The target, DNA recombination-mediator protein A from Kitasatosporales: MPHAITITGTRSTGHRPLAEYERLFAEYLGPWAASGPRWYIGGAVGIDTLTLRWLAERTTCPITVVVPVTLDAQPAEAQAAVAAARAAGRLEALVELRHPAGLCAASYHARNRWMVDRSQFVIGFPHSASDAGSGTWYTLDYGAGRGLPRLIIPV

The starting design, a 66-residue minibinder: MVLVLPRKGNEMIARLKKEFGDKWVEALFYAMRKYKITRDFLEEAEPLDFPEEAWEELEELFGPNR

Folding the sequences together gives this model.
Amino acid sequence: MPHAITITGTRSTGHRPLAEYERLFAEYLGPWAASGPRWYIGGAVGIDTLTLRWLAERTTCPITVVVPVTLDAQPAEAQAAVAAARAAGRLEALVELRHPAGLCAASYHARNRWMVDRSQFVIGFPHSASDAGSGTWYTLDYGAGRGLPRLIIPV
Amino acid sequence: MVLVLPRKGNEMIARLKKEFGDKWVEALFYAMRKYKITRDFLEEAEPLDFPEEAWEELEELFGPNR
């Protein structure tokens, strides 16, 4: 069983009701949570925010949020989700990488590699329409190059 | 090393639960590390199943009479 799991996924989640995401997470995150792994989650909107909230509320697993620079540089919705998890005592750590290039593709890629390098399993929620070349697929492809198992759940 | 679960294509998960009960997650993780599954298309194709050789090995390792 994996000791640490990276979550990656689309930032575009408004095309499905919240109840549908909650059902997907119960079905496809819940079984892995039973062994108590650490979860690495980015500080973005969409899947990052939804999975952070769900894991914080439904599991006792350790949760580490990782951002490319600082939390203050992330969208307000993502900041609010991290603040809520911290206030509830559910956030194990916030990792602010402080990448010298600031927020850009390279710093988001470095954040993704940092998480995957510390994980034994990757769970991805790419957008179902077409997401080749997205940051979600960058993370999933990086996991493949590391020889990691990957669970892919299009949304 | 990859499993793609489209919204309608979870028959492999149902089989794992039926055959292995409480061990179904461990069996899945074992198979995902050992057997390669390639998904060609996200929106149209069913996920590839594990080969029957993999299911035979899972039965030996996680079956109810092991």
């Amino acid at each position: 069983m994996p000791h640490a799991i990276t979550i990656t996924g689309t930032r575009s989640t408004g095309h499905r009701p919240l109840a549908e995401y909650e059902r997907l997470f119960a079905e496809y995150l819940g079984p892995w949570a039973a062994s108590g792994p650490r979860w690495y989650i980015g500080g973005a909107v969409g899947i990052d925010t939804l999975t952070l909230r769900w894991l914080a509320e439904r599991t006792t697993c350790p949760i580490t949020v990782v951002v490319p620079v600082t939390l203050d540089a992330q969208p307000a919705e993502a900041q609010a989700a991290v603040a809520a998890a911290r206030a509830a005592g559910r956030l194990e750590a916030l990792v602010e990488l402080r990448h010298p290039a600031g927020l850009c593709a390279a710093s988001y890629h470095a954040r993704n590699r940092w998480m995957v390098d510390r994980s034994q399993f990757v769970i991805g929620f790419p957008h179902s329409a077409s997401d080749a070349g997205s940051g979600t697929w960058y993370t999933l492809d990086y996991g493949a190059g590391r020889g990691l198992p990957r669970l892919i759940i299009p949304v | 090393m990859v499993l793609v679960l489209p919204r309608k294509g979870n028959e492999m998960i149902a089989r794992l639960k039926k055959e292995f009960g409480d061990k179904w997650v461990e069996a899945l993780f074992y198979a995902m590390r050992k057997y390669k599954i390639t998904r060609d298309f996200l929106e149209e194709a069913e996920p590839l199943d594990f080969p029957e050789e993999a299911w035979e090995e899972l039965e030996e390792l996680f079956g109810p009479n092991r």

The site comprised a target strand, running from Arg150 toward Pro154, and a neighboring hydrophobic patch that included Met1, Pro2, Pro31, Trp32, Phe121 and Pro149. The starting binder paired its first strand with the backbone of target Arg150 and Ile152 and laid its second helix over the patch. All structures and effects described here were computational predictions, not measurements. Every substitution was in the binder, and each candidate was compared with its parent, the best design so far.

## Candidate 1

The substitutions p.Val2Ala and p.Leu28Val shortened side chains that touched target Ile152 and Trp32, respectively. Owing to the pair, the complex was predicted to weaken. The binder could not be placed reliably, so lost hydrophobic packing was only a possible cause.

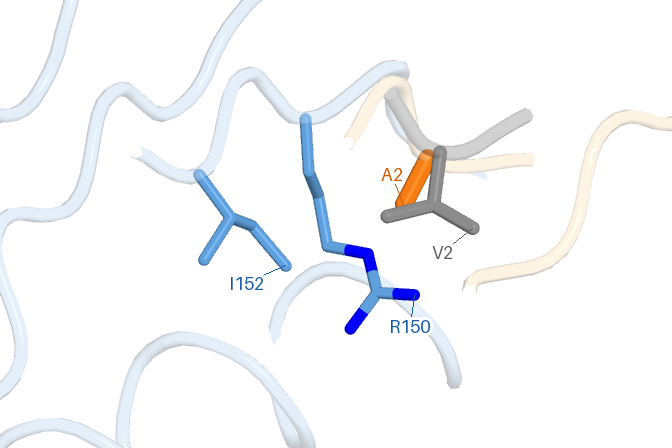
The p.Val2Ala site with target Arg150 and Ile152 (old side chain gray, new orange, target residues blue). The close-ups each come from a single predicted structure, whose polar contacts are dashed; the text follows the consensus of the predictions, so the two can differ.

## Candidate 2

In the second helix, p.Glu26His and p.Leu28Phe replaced residues resting on target Met1 and Trp32. The pair was predicted to be highly unfavorable for binding. No dependable model of the complex emerged to explain why.

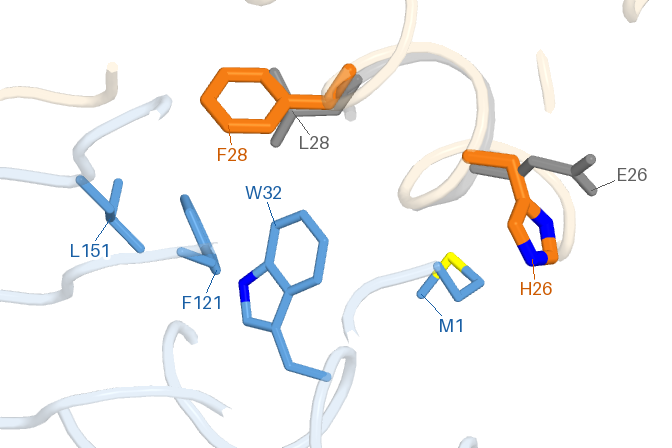
The p.Leu28Phe and p.Glu26His sites with target Met1, Trp32, Phe121 and Leu151.

## Candidate 3

In the second strand, p.Arg39Leu replaced an arginine with no stable target contact, and p.Leu42Ser a leucine that grazed target Trp137 and Pro154. The prediction was greatly enhanced binding, and this candidate became the parent.

The binder shifted. Its Leu39 lay against target Leu151 and formed backbone hydrogen bonds with target Arg150 and Ile152, as binder Leu3 had originally done. Binder Ile37 also bonded to target Arg150, and binder Arg7 to the backbone of target Pro154, which the new serine touched. Leucine probably helped the second strand pair along this nonpolar surface, although neither substitution was tested alone.

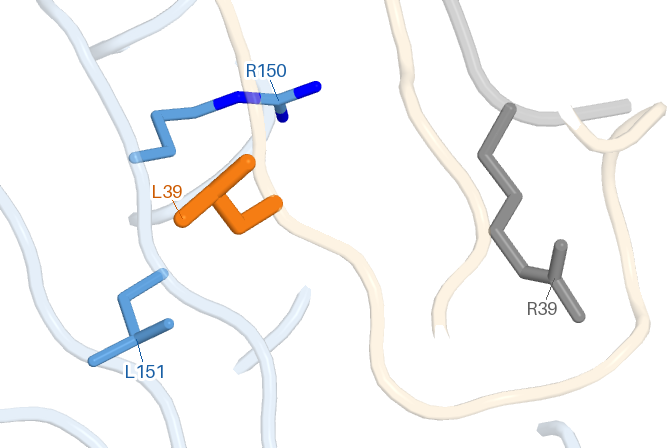
The p.Arg39Leu site with target Arg150 and Leu151, the old binder overlaid on the new pose.

## Candidate 4

Here p.Glu26Asp shortened a residue touching target Met1, and p.Leu39Pro replaced the leucine paired with target Arg150 and Ile152. Severe impairment of binding was the predicted result. Asp26 kept its contact, but binder residues 37 to 39 lost their hydrogen bonds to target Arg150. Proline has no backbone NH to donate and probably disrupted the pairing.

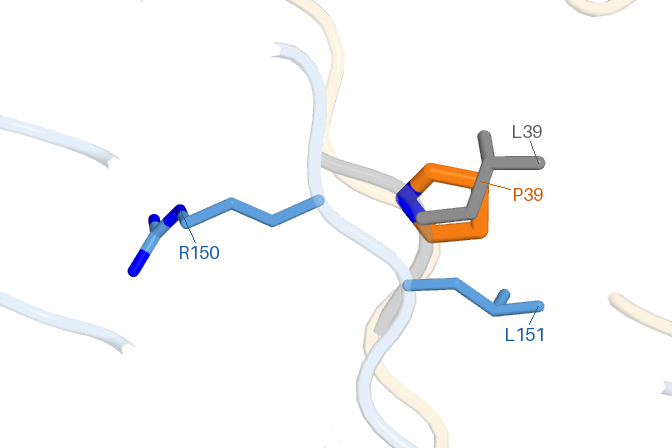
The p.Leu39Pro site with target Arg150 and Leu151.

## Candidate 5

The strand substitution p.Leu39Pro was next combined with p.Glu26Lys, a charge reversal beside target Met1. This variant was predicted to be a far worse binder than the parent. The same bonds to target Arg150 disappeared. Similar losses with either charge at position 26 implicated the proline.

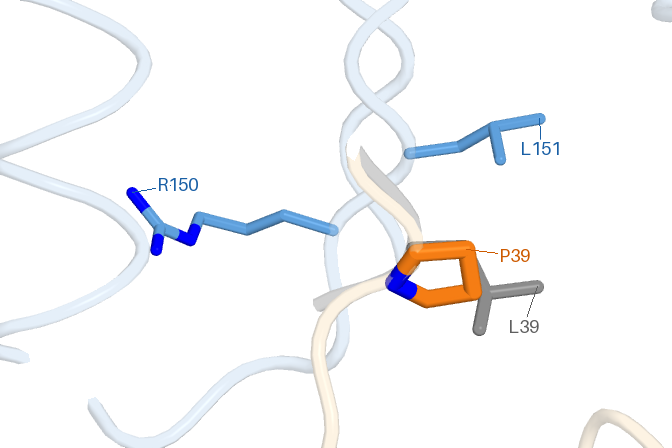
The p.Leu39Pro site in this candidate, with target Arg150 and Leu151.

## Candidate 6

The substitutions p.Asp40Ile and p.Ser42Leu replaced polar residues lying against target Ile152 and Pro154, respectively. Their computed effect on binding was strongly positive, and both were carried forward.

Ile40 touched both target residues, while the restored Leu42 stayed on the proline. Covering nonpolar surface with hydrocarbon probably cost less than stripping water from aspartate and serine. The gain came even though binder Glu43 now lay near the like charge of target Glu20.

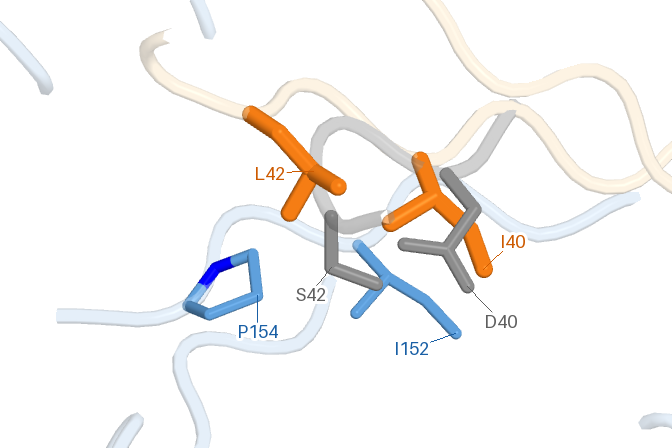
The p.Asp40Ile and p.Ser42Leu sites with target Ile152 and Pro154.

## Candidate 7

Glycine entered through p.Asn10Gly, at a loop position without stable target contact, and p.Leu42Gly, beside target Pro154. With these changes, the modelled complex weakened. Neither glycine engaged the target. Lost packing at position 42 or a more flexible backbone could have been responsible.

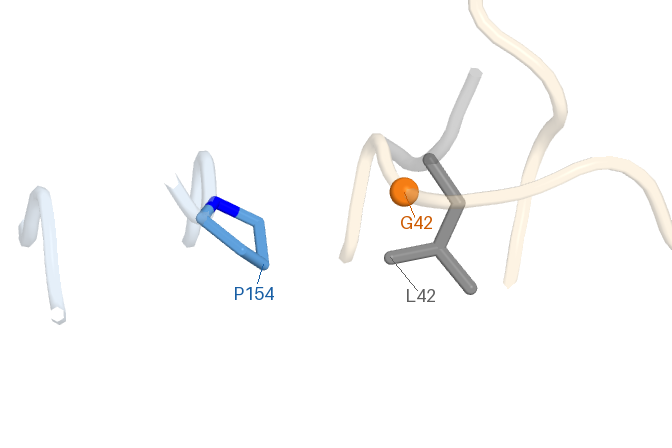
The p.Leu42Gly site with target Pro154.

## Candidate 8

Over the hydrophobic patch, p.Val25Ile changed a residue touching target Met1, Pro31 and Trp32, and p.Phe29Pro one spanning target Met1, Pro2, Trp32, Phe121 and Pro149. The combination was very unfavorable for predicted binding. Ile25 lost target Pro31, and the new proline reached only target Pro2 and Trp32. Besides covering less surface, proline probably distorted the helix.

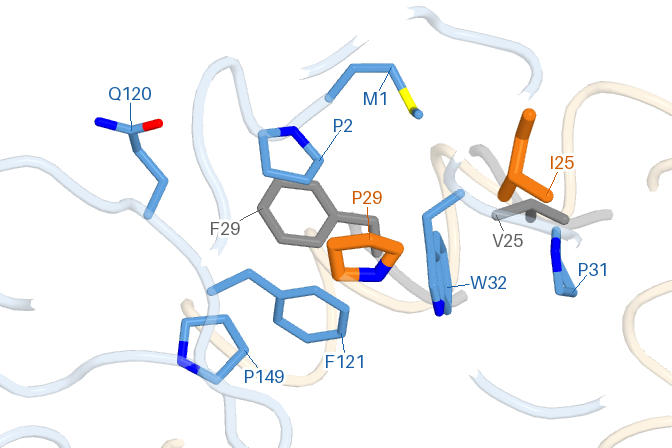
The p.Phe29Pro and p.Val25Ile sites with the target patch, including Met1, Pro31, Trp32 and Phe121.

## Candidate 9

In the loops, p.Arg7Leu removed the arginine bonded to the backbone of target Pro154, and p.Lys23Asp changed a residue with no lasting target contact. The prediction was reduced binding. Leu7 met target Tyr28, but binder Ile40 slipped off target Pro154. The new packing may not have repaid the lost hydrogen bond.

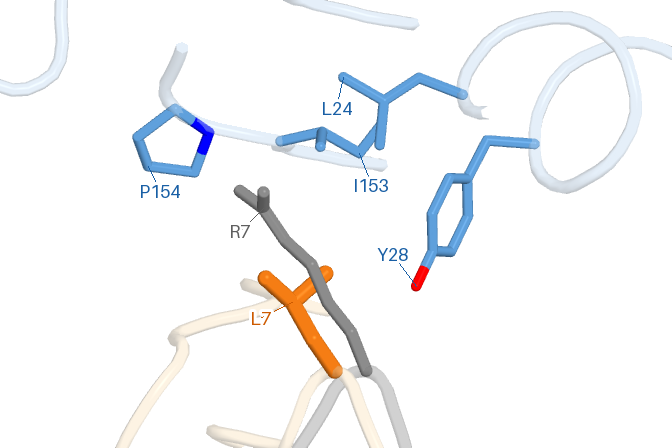
The p.Arg7Leu site with target Leu24, Tyr28, Ile153 and Pro154.

## Candidate 10

The same arginine was replaced in p.Arg7Ile, alongside p.Phe41Leu, where the ring had contacted target Tyr28 and Leu151. The model indicated a probable impairment. Ile7 made a backbone hydrogen bond with target Tyr28, and the new leucine added target Ile153. However, binder positions 7 and 40 again lost target Pro154, suggesting a cause shared with the previous candidate.

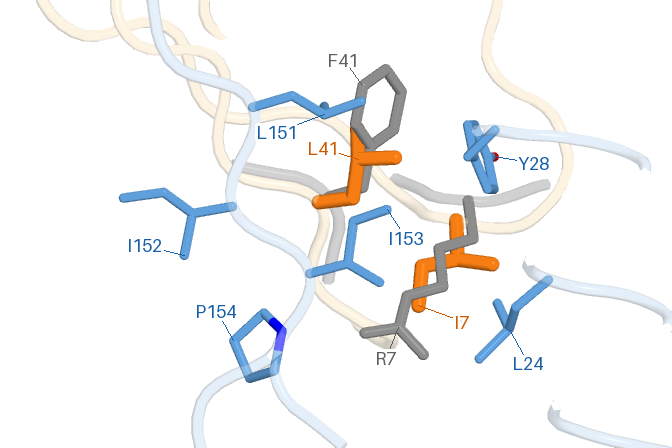
The p.Phe41Leu and p.Arg7Ile sites with target Leu24, Tyr28 and Leu151 through Pro154.

## Candidate 11

The substitutions p.Phe29Ile and p.Phe41Tyr changed two rings, one on the hydrophobic patch and one on target Tyr28 and Leu151. The variant was expected to bind less well than the parent. Both positions kept their partners, so the contacts explained little, although binder Met32 lost target Trp32.

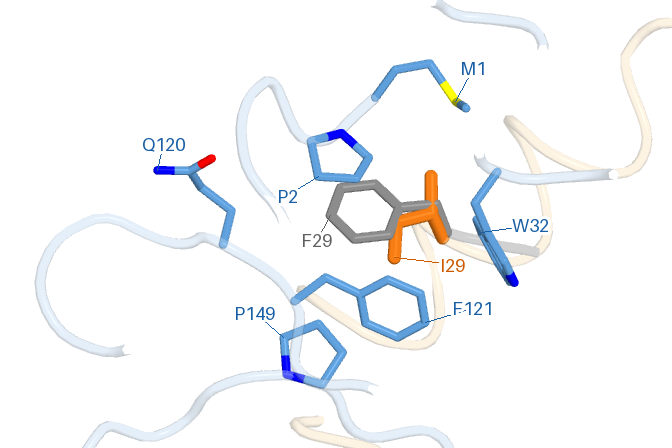
The p.Phe29Ile site with the target patch, including Trp32, Phe121 and Pro149.

## Candidate 12

The same two contact residues were replaced by p.Phe29Trp and p.Phe41Leu. The predicted effect on binding was negative. The tryptophan added target Gln120, the leucine added target Ile153, and binder Glu43 formed a salt bridge with target Arg16, while binder Ile40 lost target Pro154. Extra contacts apparently did not amount to a better fit.

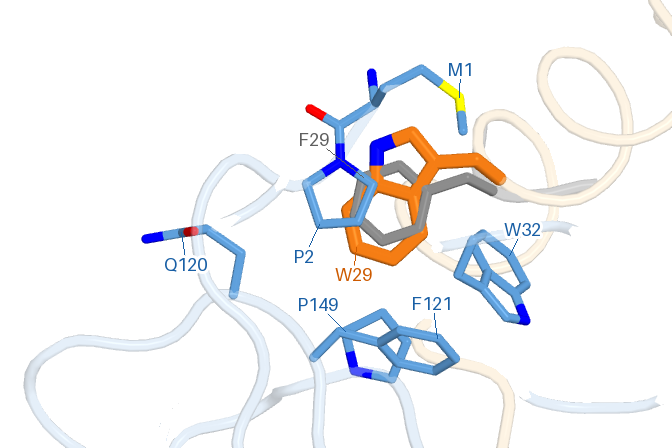
The p.Phe29Trp site with the target patch, including Trp32, Gln120 and Phe121.

## Candidate 13

Here p.Val25Leu altered a contact with target Met1, Pro31 and Trp32, and p.Ile40Met one with target Ile152 and Pro154. The modelled complex stayed about as strong as before, and the parent was retained. Both residues kept their partners, and Met40 also reached target Ala129, though some packing elsewhere was lost. These positions seemed to tolerate similar hydrophobic side chains.

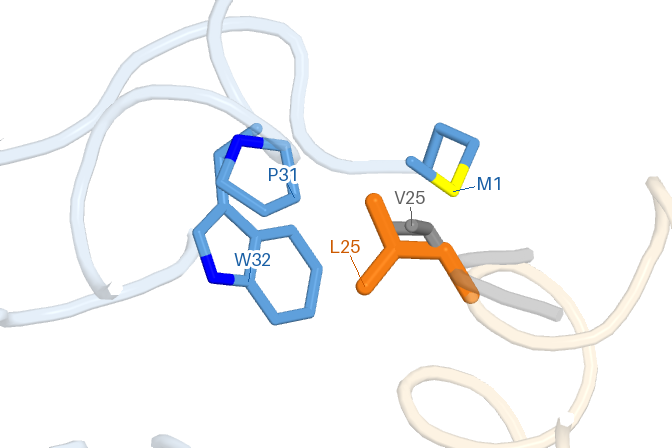
The p.Val25Leu site with target Met1, Pro31 and Trp32.

## Candidate 14

The substitutions p.Lys18Arg, in the first helix, and p.Leu48Glu, in a loop, changed residues without persistent target contacts. The pair was predicted to be favorable for binding, and this candidate became the parent. Neither new residue engaged the target, so the contacts left the gain unexplained.

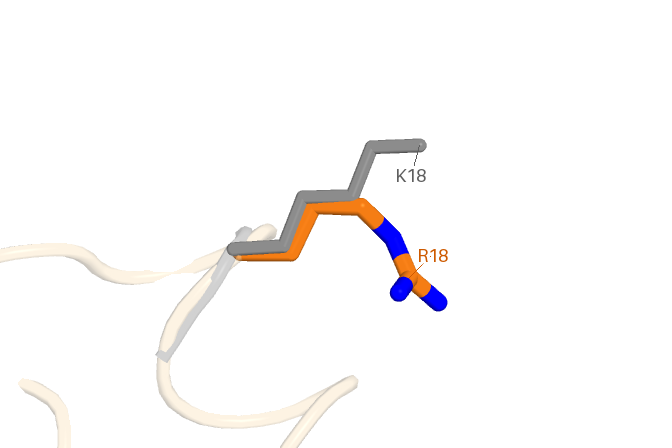
The p.Lys18Arg site, with no target residue near enough to draw.

## Candidate 15

In the new parent, Arg7 touched target Leu24 and bonded to target Pro154, while binder Arg33 only brushed target Pro149. For p.Arg7Glu with p.Arg33Met, the prediction was sharply reduced binding. The binder shifted, its Glu7 held neither contact, and its Met33 remained peripheral. A glutamate side chain cannot donate arginine's hydrogen bond, which likely contributed.

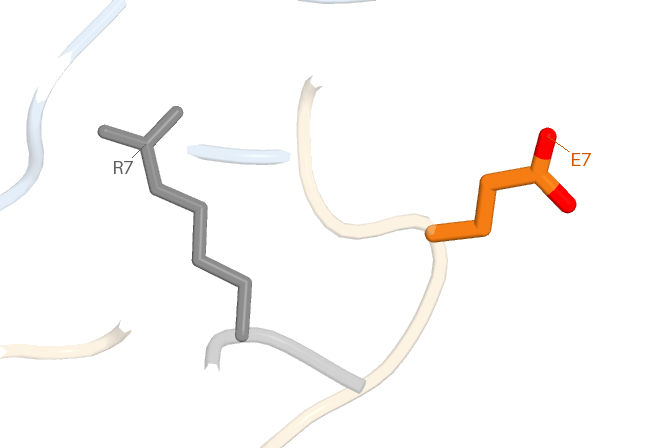
The p.Arg7Glu site, the old binder overlaid on the new pose, with no target residue near enough to draw.

## Candidate 16

The substitution p.Phe29Tyr added a hydroxyl to the ring on the hydrophobic patch, and p.Leu42Met changed a contact with target Pro154. The computed result was a probable tie, and the parent stayed. Met42 kept its contact, while Tyr29 retained target Met1, Pro2 and Trp32. Contacts from this position to target Phe121 and Pro149 thus appeared dispensable here.

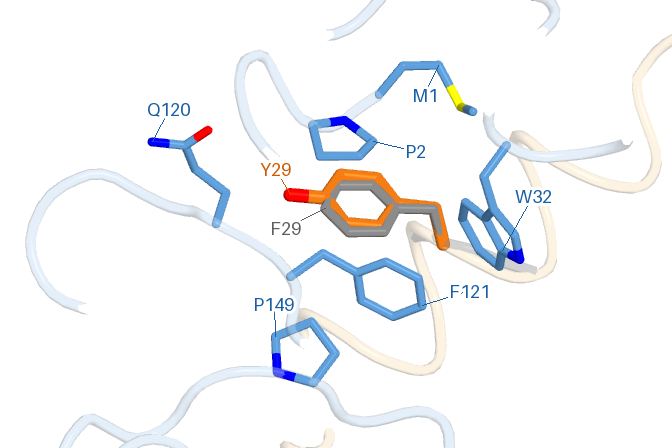
The p.Phe29Tyr site with the target patch, including Met1, Pro2 and Trp32.

## Candidate 17

Next, p.Met32Phe replaced a helix residue touching target Trp32, Phe121 and Pro149, and p.Phe41Gln the ring on target Tyr28 and Leu151. The variant was modelled as a much poorer binder than the parent. Phe32 lost target Trp32, and the glutamine lost both the ring's packing and the backbone bond to target Ile152. A polar amide probably suited this nonpolar surface badly, though either change could have mattered.

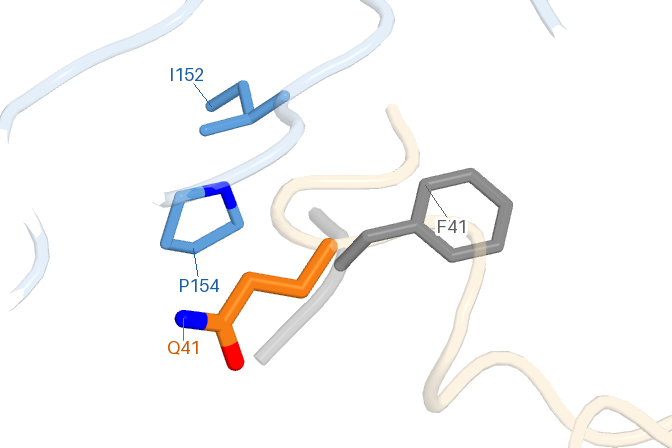
The p.Phe41Gln site with target Ile152 and Pro154, the old binder overlaid on the new pose.

## Candidate 18

With p.Phe29Val and p.Phe41Ile, branched side chains replaced the rings on the patch and on target Tyr28 and Leu151. The expected effect on binding was negative. Ile41 added target Ile153, and the valine kept the same partners as the tolerated tyrosine. Smaller side chains may have fitted less snugly, and binder Arg7 traded its bond to target Pro154 for a salt bridge with target Glu27.

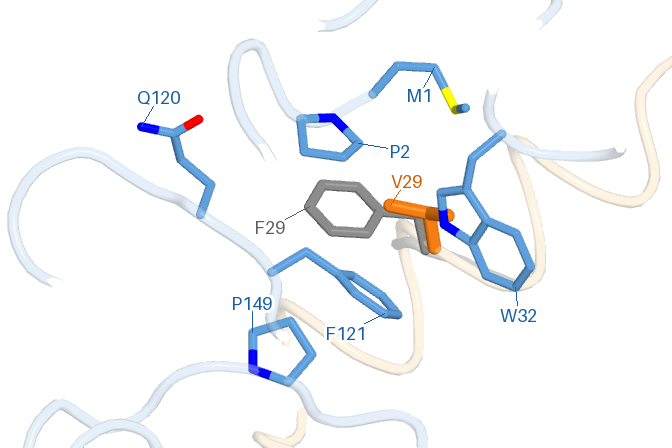
The p.Phe29Val site with the target patch, including Met1, Pro2 and Trp32.

## Candidate 19

In the second strand, p.Leu39Lys changed the residue paired with target Arg150 and Ile152, and p.Leu42Gly removed a side chain from target Pro154. Owing to these substitutions, the predicted complex weakened greatly. The binder shifted, Lys39 touched its former partners without the backbone bonds, and Gly42 bonded to target Ile152. Added charge and flexibility may have pushed the strand out of register.

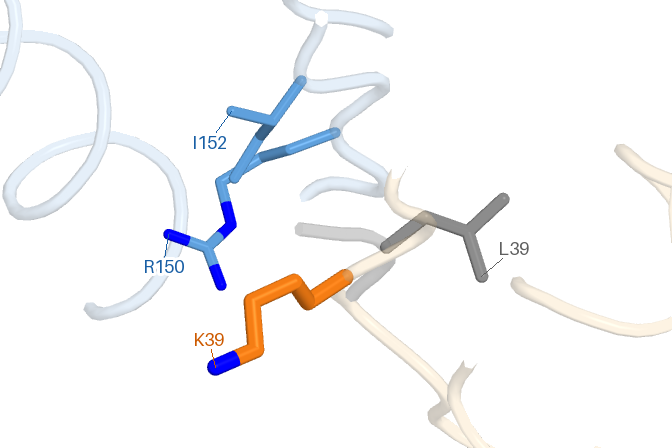
The p.Leu39Lys site with target Arg150 and Ile152, the old binder overlaid on the new pose.

## The resulting design

Candidate 14 was the best overall, with far better predicted binding than the start. It carried p.Lys18Arg, p.Arg39Leu, p.Asp40Ile and p.Leu48Glu, position 42 having returned to leucine.

Its sequence: MVLVLPRKGNEMIARLKREFGDKWVEALFYAMRKYKITLIFLEEAEPEDFPEEAWEELEELFGPNR

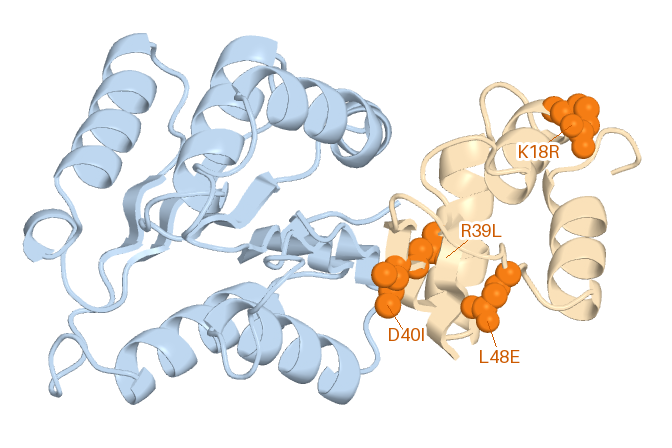
The final complex, with the target pale blue, the binder pale orange and side chains differing from the start as orange spheres.

The predictions favored a binder strand paired with target Arg150 and Ile152 through the backbone of positions 37, 39 and 41. Its preferred side chains were hydrophobic: leucine at 39, isoleucine or methionine at 40, phenylalanine at 41, and leucine or methionine at 42. They also favored a helix covering the patch around target Trp32, with valine or leucine at binder position 25, leucine at 28, phenylalanine or tyrosine at 29 and methionine at 32. Binder Arg7 supplied a hydrogen bond to the backbone of target Pro154.

The predictions disfavored proline in the strand or helix, charge at 39 or 40, glutamine at 41, glycine at 42 and replacement of Arg7. Because substitutions came in pairs, each preference at a single position remained an inference.